The site on this Ig-like domain of human Obscurin-like protein 1 poses a mixed chemical problem. It is built mostly from beta strands, where backbone groups seek hydrogen bonds and nonpolar side chains sit among charged ones. A nanobody that covers it displaces water from all of these at once.

Target sequence: PVHILSPQDRVSLTFTTSERVVLTCELSRVDFPATWYKDGQKVEESELLVVKMDGRKHRLILPEAKVQDSGEFECRTEGVSAFFGVT

Starting nanobody: QVQLVESGGGLVQPGGSLRLSCAASGSITNDKAFGWYRQAPGKQRELVAHIDGDSVTYYADSVKGRFTISRDNAKNTVYLQMNSLKPEDTAVYYCNEEPVYRTGTAYRYRPSEGSWGQGTQVTVSS

This is the structural model for those sequences.
């Protein structure tokens, strides 16, 4: 079974426009798949939203964050989730 | 304020390679992030590559697969290896040390508050 090692609690952050924002979710297993969601919808990778997996760590990157990037982000894997409030 | 000095630029033919160096005046540690930016004449400065304190990298799509950012904390230096250079890569390249703001496992980086070097010219031309 896979667990989320971090974060254990919801992460809430406030950003200024044009900042680079990186959300990190670490799983208990190396190279185990996870999916990122924003406000309940699976995120779509672009030049403005990038996802990466590196070992146990899954990252969602907003290279140049804008007001419309605000929302609730979720890293979801096999029945477990971690949540990030981004405003 | 830390001082950054870029070097390694020059004139190179298309398809060639260059390695840029960014030497920092103070110790670079795992809690600092660095970016390479470039600015072509008449254009805004754009992010090319970024490396954080955990050595996680990000690349602009236009350079992905061709450029590699790295850091050597022992030498207080950040590098940009540029392979398969194209005329479109012609620009002044700047190194930036960015403040890092952390909330749990989320990170925010503000390049506008960071330290910038003087730049190094890269020209890719036949």
């Amino acid at each position: 079974p896979v667990h989320i090692l971090s974060p254990q609690d919801r992460v809430s952050l406030t950003f200024t426009t044009s900042e680079r924002v990186v959300l990190t979710c670490e799983l208990s297993r190396v190279d185990f798949p996870a999916t990122w969601y924003k406000d309940g919808q699976k995120v779509e990778e672009s030049e403005l939203l990038v996802v990466k997996m590196d070992g146990r760590k899954h990252r969602l990157i907003l290279p140049e964050a804008k007001v419309q990037d605000s929302g609730e982000f979720e890293c979801r894997t096999e029945g477990v989730s971690a949540f990030f409030g981004v405003t | 304020q830390v001082q950054l000095v870029e070097s390694g630029g020059g004139l190179v033919q298309p398809g060639g390679s260059l390695r840029l160096s960014c030497a920092a005046s103070g110790s670079i540690t795992n809690d600092k992030a660095f970016g390479w930016y470039r600015q072509a004449p008449g254009k805004q400065r754009e992010l090319v590559a970024h490396i954080d304190g955990d050595s996680v990298t990000y690349y602009a799509d236009s350079v992905k697969g061709r450029f590699t950012i790295s850091r050597d904390n022992a030498k207080n230096t950040v590098y940009l290896q540029m392979n398969s250079l194209k005329p479109e890569d012609t620009a002044v390249y700047y190194c930036n040390e960015e403040p890092v703001y952390r909330t749990g496992t989320a990170y925010r980086y503000r390049p506008s508050e960071g330290s910038w070097g003087q730049g190094t010219q890269v020209t890719v031309s036949s």

Every structure and binding outcome here is computed, and none has been measured. Numbering runs sequentially along each chain and follows no antibody scheme. Each candidate is made from the incumbent, the best design so far, and compared with it.

At the start, the binder's CDR3 lies along a target strand, with T105, Y107 and Y109 pairing backbone to backbone with the target's T24, V22 and R20. CDR2 reaches the target's K52, R59 and P63.

The first candidate substitutes E to F at position 98 in CDR3, where the glutamate forms a salt bridge with the target's R20. It is predicted to bind better and becomes the incumbent. F98 makes no lasting contact, but the binder's Y109 gains a hydrogen bond to R20 and Y107 settles against the target's V22, while a few other contacts lapse. The benefit may come indirectly from repositioning the loop.

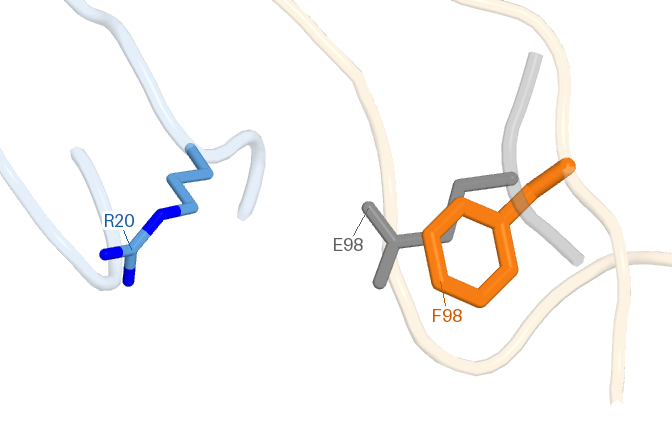
E to F at position 98 near the target's R20, with the old side chain gray, the new one orange and target residues blue. These views use one predicted model apiece and draw its polar contacts as dashes; only those that persist from model to model count as bonds in the text.

Next comes Y to D at position 107, whose tyrosine both pairs with and rests against the target's V22. The candidate is expected to be a much weaker binder and is dropped. No reliable pose emerges. In this version of the loop, trading a ring for a charge beside a valine may destabilize the pairing.

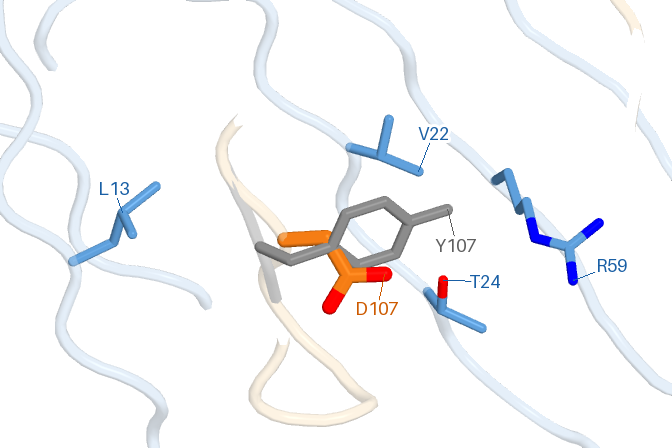
Y to D at position 107, with the target's L13, V22, T24 and R59.

Another candidate combines T to Y at position 57 in CDR2 with R to H at position 108. The threonine only grazes the target's R20 and K52. The arginine hydrogen-bonds to the target's T14 backbone, lies against F15 and forms a salt bridge with E19. The pair is predicted to bind worse and is not kept. Y57 finds no stable partner. H108 retains the T14 bond and touches L13 and V21, but offers E19 a hydrogen bond in place of the salt bridge. That exchange may cost something, though either substitution could be responsible.

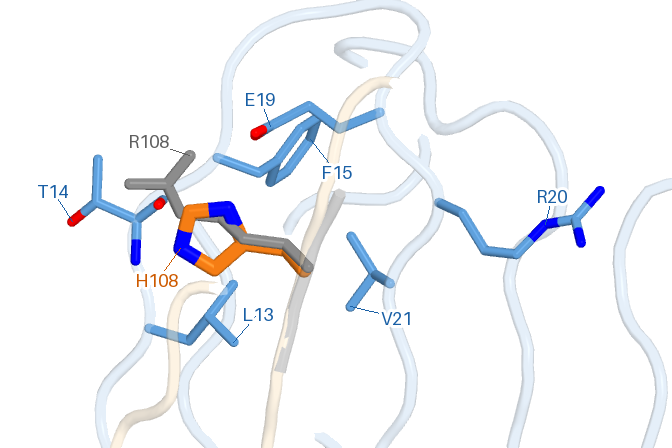
R to H at position 108, with the target's L13, T14, F15, E19, R20 and V21.

Y to S at position 109 replaces a residue that engages the target's R20 through backbone pairing, a further hydrogen bond and packing. A weaker binder is expected, so the tyrosine stays. Serine preserves only the backbone pairing. The ring probably matters because it offers a broad face for the arginine to lie against.

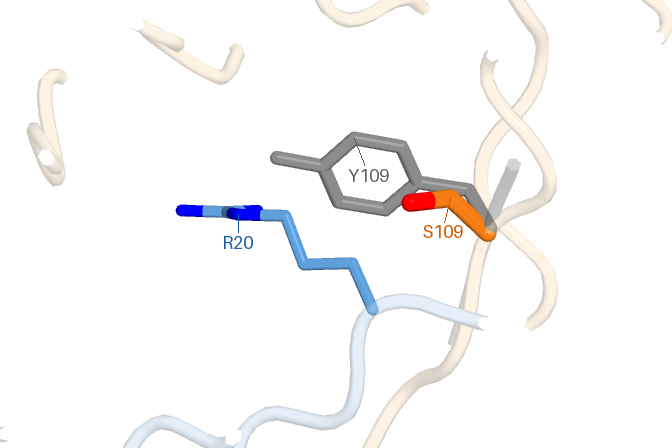
Y to S at position 109, beside the target's R20.

The following candidate carries K to Q at position 32 in CDR1, F to E at position 98 and Y to R at position 101. None of the outgoing residues holds a consistent target contact. Predicted to bind better, it takes over as incumbent. The new residues make no firm contacts either, but the binder's D54 gains a salt bridge with the target's R59, and its R108 and P111 reach V21 and R20. Its H50 and Y109 each lose an interaction with R20. No single substitution can be credited, but phenylalanine at 98 is evidently dispensable.

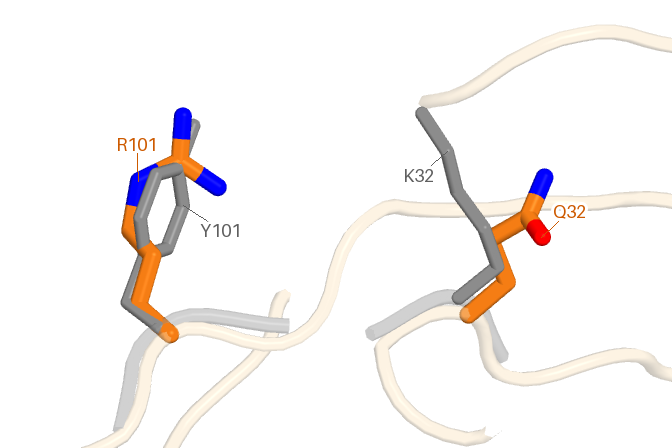
Y to R at position 101 and K to Q at position 32, with no target residue near enough to draw.

V to L at position 56, A to V at position 106 and Y to E at position 107 are then tried together. The old residues lie against the target's R59, L23 and V22, respectively. This candidate is predicted to bind far worse and is discarded. L56 adds contact with the target's K52, and V106 with L13 and F84, while E107 keeps only the backbone pairing. The binder's T105 loses its hydrogen bonds to the target's T24, which suggests that extra bulk at 106 may pry the strands apart.

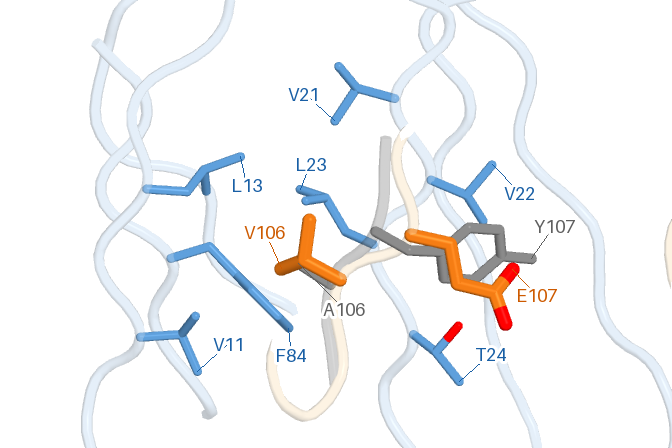
A to V at position 106 and Y to E at position 107, with the target's V11, L13, V21, V22, L23, T24 and F84.

The next set is V to W at position 56, R to A at position 108 and Y to E at position 109. The valine touches the target's R59, the arginine engages T14, F15, E19 and V21, and the tyrosine pairs with and covers R20. A far weaker binder is expected, and the incumbent stands. The complex has no dependable pose. Removing two large interface side chains at once is a plausible cause, although the tryptophan may contribute.

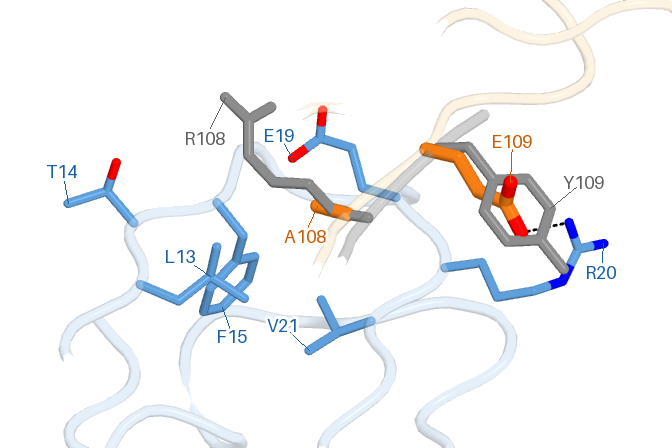
R to A at position 108 and Y to E at position 109, with the target's L13, T14, F15, E19, R20 and V21.

P to E at position 99 is paired with Y to D at position 107. The proline has no regular target contact, and the tyrosine still pairs with and leans on the target's V22. The candidate is predicted to bind better, and both substitutions carry forward. E99 makes no persistent contact, and D107 keeps the backbone pairing. The binder's L47 and H50 close in on the target's R20, while its D54 salt bridge and T105's contacts with the target's S6 and P7 disappear. The same aspartate fared badly earlier, so context matters. Losing the proline, or the intervening substitutions, may let the loop accommodate it.

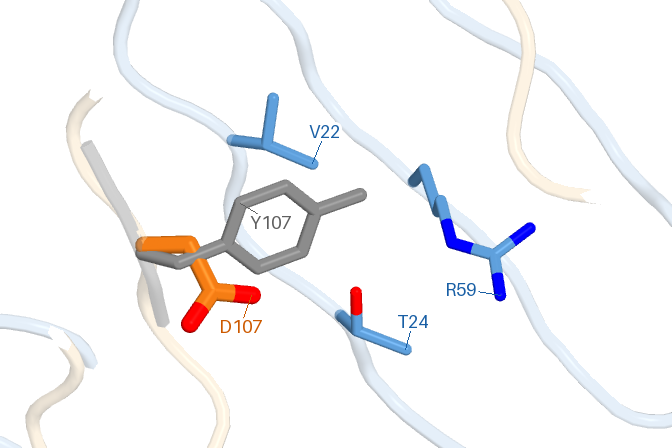
Y to D at position 107, with the target's V22, T24 and R59.

Now come N to D at position 30, S to R at position 55 and V to A at position 56. Of these, only the valine has a steady contact, with the target's R59. The result is expected to be a stronger binder and becomes the incumbent. A56 still touches R59, D30 and R55 find no fixed partners, and the binder's R108 gains packing against the target's E19. These small shifts do not clearly explain the gain.

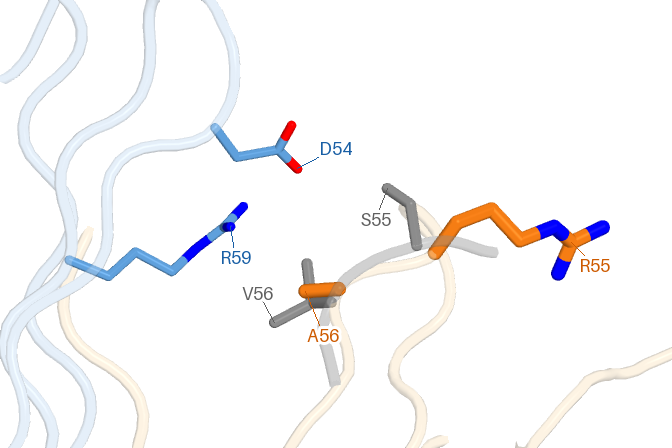
V to A at position 56 and S to R at position 55, with the target's D54 and R59.

D to N at position 107 alters a residue whose only contact is backbone pairing with the target's V22. Predicted binding is about the same, so the aspartate remains. Asparagine makes the same pairing, suggesting that the negative charge is unnecessary here.

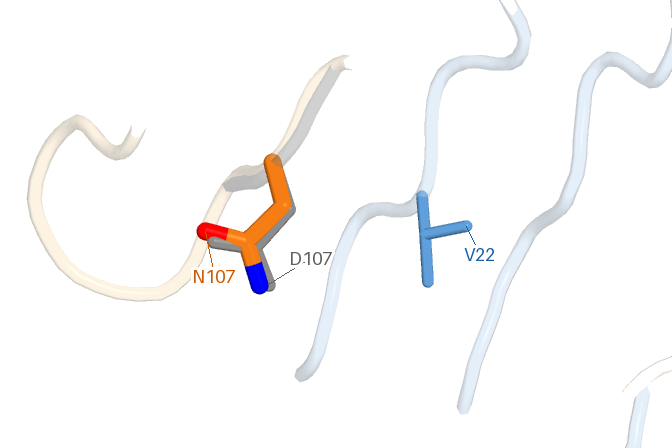
D to N at position 107, beside the target's V22.

R to Y at position 108 replaces a side chain that lies against the target's L13 and E19 and hydrogen-bonds to the T14 backbone. The candidate is predicted to bind much worse and is set aside. Tyrosine touches L13, F15 and V21 but loses both T14 and E19, and the binder's T105 loosens its hold on the target's T24. Nonpolar contact apparently cannot replace arginine's reach and positive, hydrogen-bonding tip.

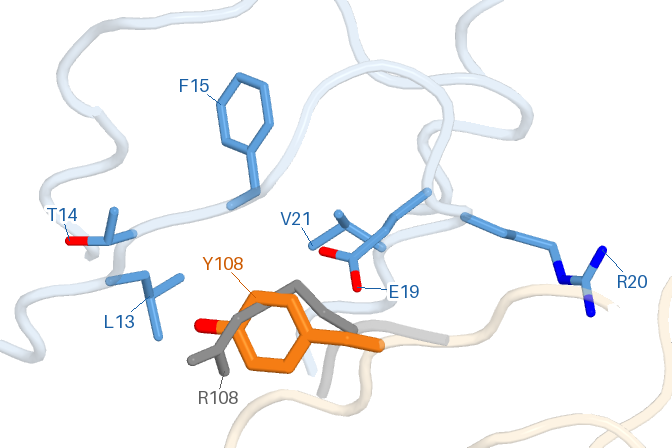
R to Y at position 108, with the target's L13, T14, F15, E19, R20 and V21.

A further candidate makes R to Q at position 101, T to R at position 103 and D to F at position 107. In the incumbent, R101 now hydrogen-bonds to the target's T14 backbone and forms a salt bridge with E19. T103 brushes the target's V11, S12 and L13, and D107 pairs with V22. The expectation is a much weaker binder, and nothing is kept. Q101 only skims L13 and T14, R103 rests on S12 and L13, and F107 adds nothing to the pairing. Losing R101's bonds is a likely cost, even though the binder's R108 and R110 pick up salt bridges with E19.

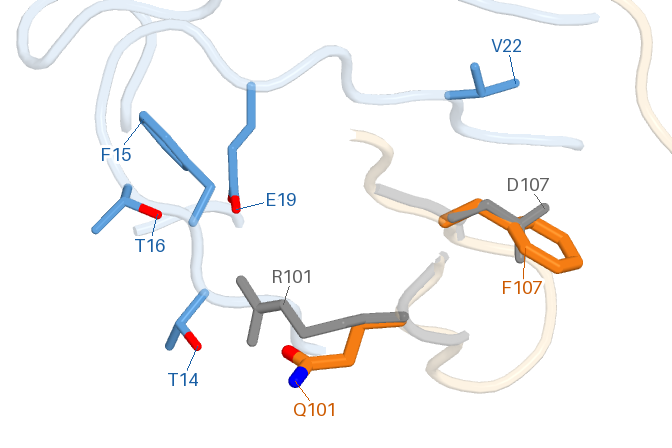
D to F at position 107 and R to Q at position 101, with the target's T14, F15, T16, E19 and V22.

Q to K at position 32, D to Y at position 107 and G to D at position 114 follow. Only the aspartate has a regular contact, its pairing with the target's V22. This combination is predicted to bind far worse and is rejected. Y107 pairs with V22 without regaining its earlier packing, and K32 and D114 make no sustained contact. The binder's R101 loses its bond to the target's T14, and its Y58 leaves R20, hinting at a shifted pose.

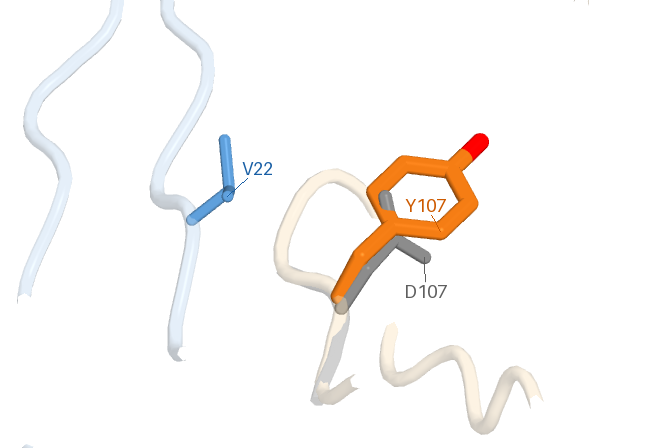
D to Y at position 107, beside the target's V22.

Another trio is R to L at position 101, T to M at position 105 and D to E at position 107. The old residues engage the target's T14 and E19, T24, and V22, respectively. A much weaker binder is expected, leaving the incumbent in place. L101 hardly reaches E19, and E107 keeps the pairing. M105 extends to the target's S6 and P7 and still pairs with T24, but lacks threonine's additional hydrogen bond to that backbone. The lost polar bonds at 101 and 105 may outweigh the added packing.

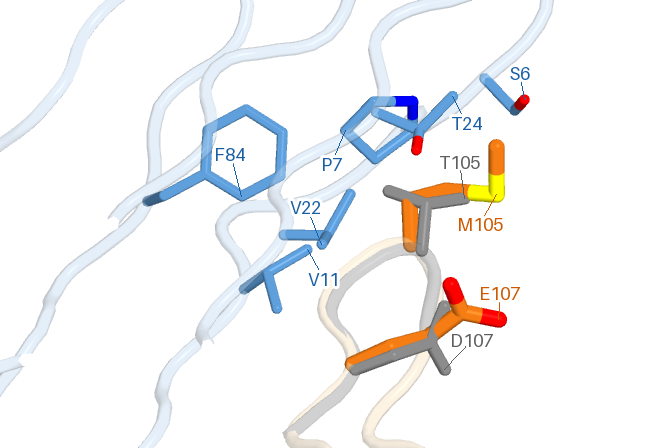
T to M at position 105 and D to E at position 107, with the target's S6, P7, V11, V22, T24 and F84.

The next candidate joins H to R at position 50, D to T at position 54 and A to I at position 106. The histidine hydrogen-bonds to and lies against the target's R20, the aspartate grazes K57 and R59, and the alanine touches L13. It is predicted to bind far worse and is not adopted. R50 stays against R20 but bonds to the target's S18 and P63 backbones, T54 scarcely meets K52, and I106 spreads across V11, S12, L13, L23 and F84. The binder's D52 gains a salt bridge with R20, while its L47 and Y58 lose that residue and its T57 loses the bond to K52. Crowding at 106 or a second positive charge beside R20 could drive this rearrangement.

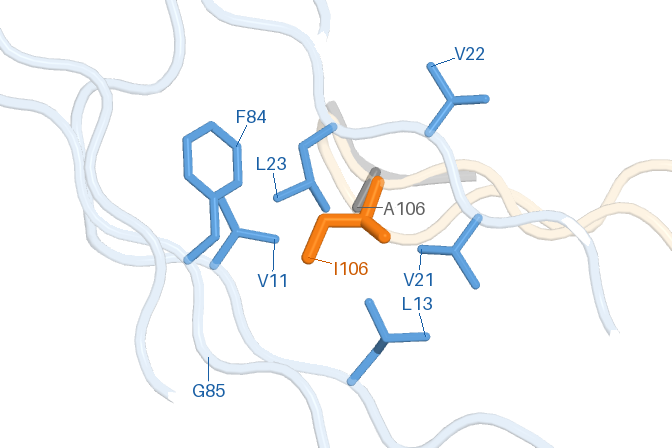
A to I at position 106, with the target's V11, L13, V21, V22, L23, F84 and G85.

H to E at position 50, R to Y at position 101 and Y to N at position 109 are also combined. The histidine engages the target's R20, the arginine T14 and E19, and the tyrosine R20 and V22. The candidate is expected to be a far weaker binder and is dropped. No trustworthy pose is found, perhaps because the contacts around R20 and E19 are disrupted together.

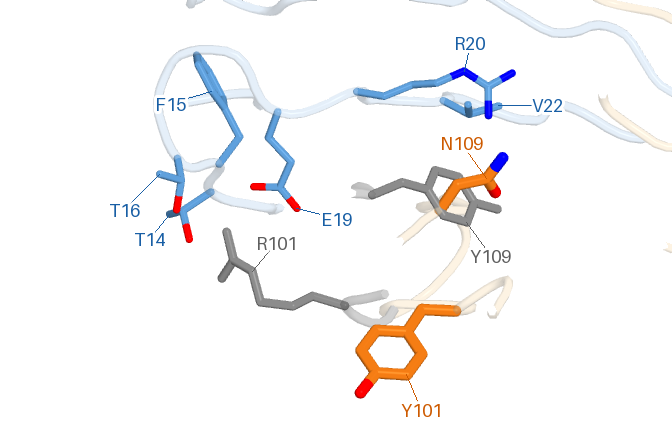
Y to N at position 109 and R to Y at position 101, with the target's T14, F15, T16, E19, R20 and V22.

The best design is the incumbent that gained D30, R55 and A56. It also carries Q32, E99, R101 and D107, with position 98 back at glutamate. It is predicted to bind far better than the start, with a confidently modelled interface.

Final nanobody: QVQLVESGGGLVQPGGSLRLSCAASGSITDDQAFGWYRQAPGKQRELVAHIDGDRATYYADSVKGRFTISRDNAKNTVYLQMNSLKPEDTAVYYCNEEEVRRTGTADRYRPSEGSWGQGTQVTVSS

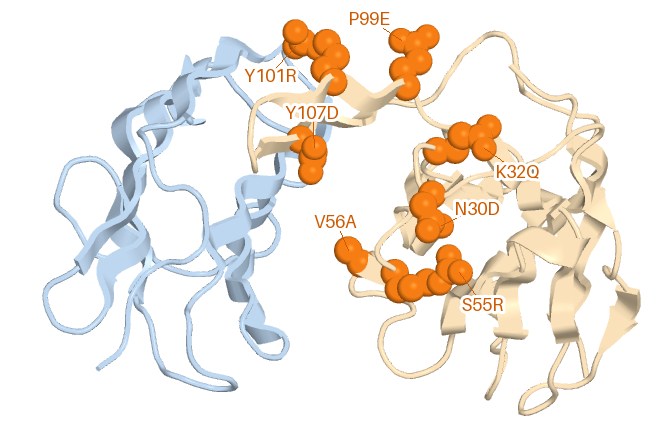
The final complex, with the target pale blue, the binder pale orange and side chains that differ from the start as orange spheres.

The predictions favor a CDR3 that pairs through positions 105, 107 and 109 with the target's T24, V22 and R20. Single substitutions give the firmest support to arginine at 108, reaching the target's T14 backbone and E19, and tyrosine at 109, covering R20. In the final loop, 107 accepts either aspartate or asparagine, though aspartate's value depends on its surroundings.

Evidence from combined substitutions is less certain. It favors arginine at 101 for the target's T14 and E19, threonine at 105, alanine at 106 and 56, and histidine at 50. In the final model, the binder's L47, H50, Y58, E98 and Y109 surround the target's R20. The predictions argue against dismantling that cluster, adding bulk at 106, or trading hydrogen bonds to the target's backbone for more nonpolar contact.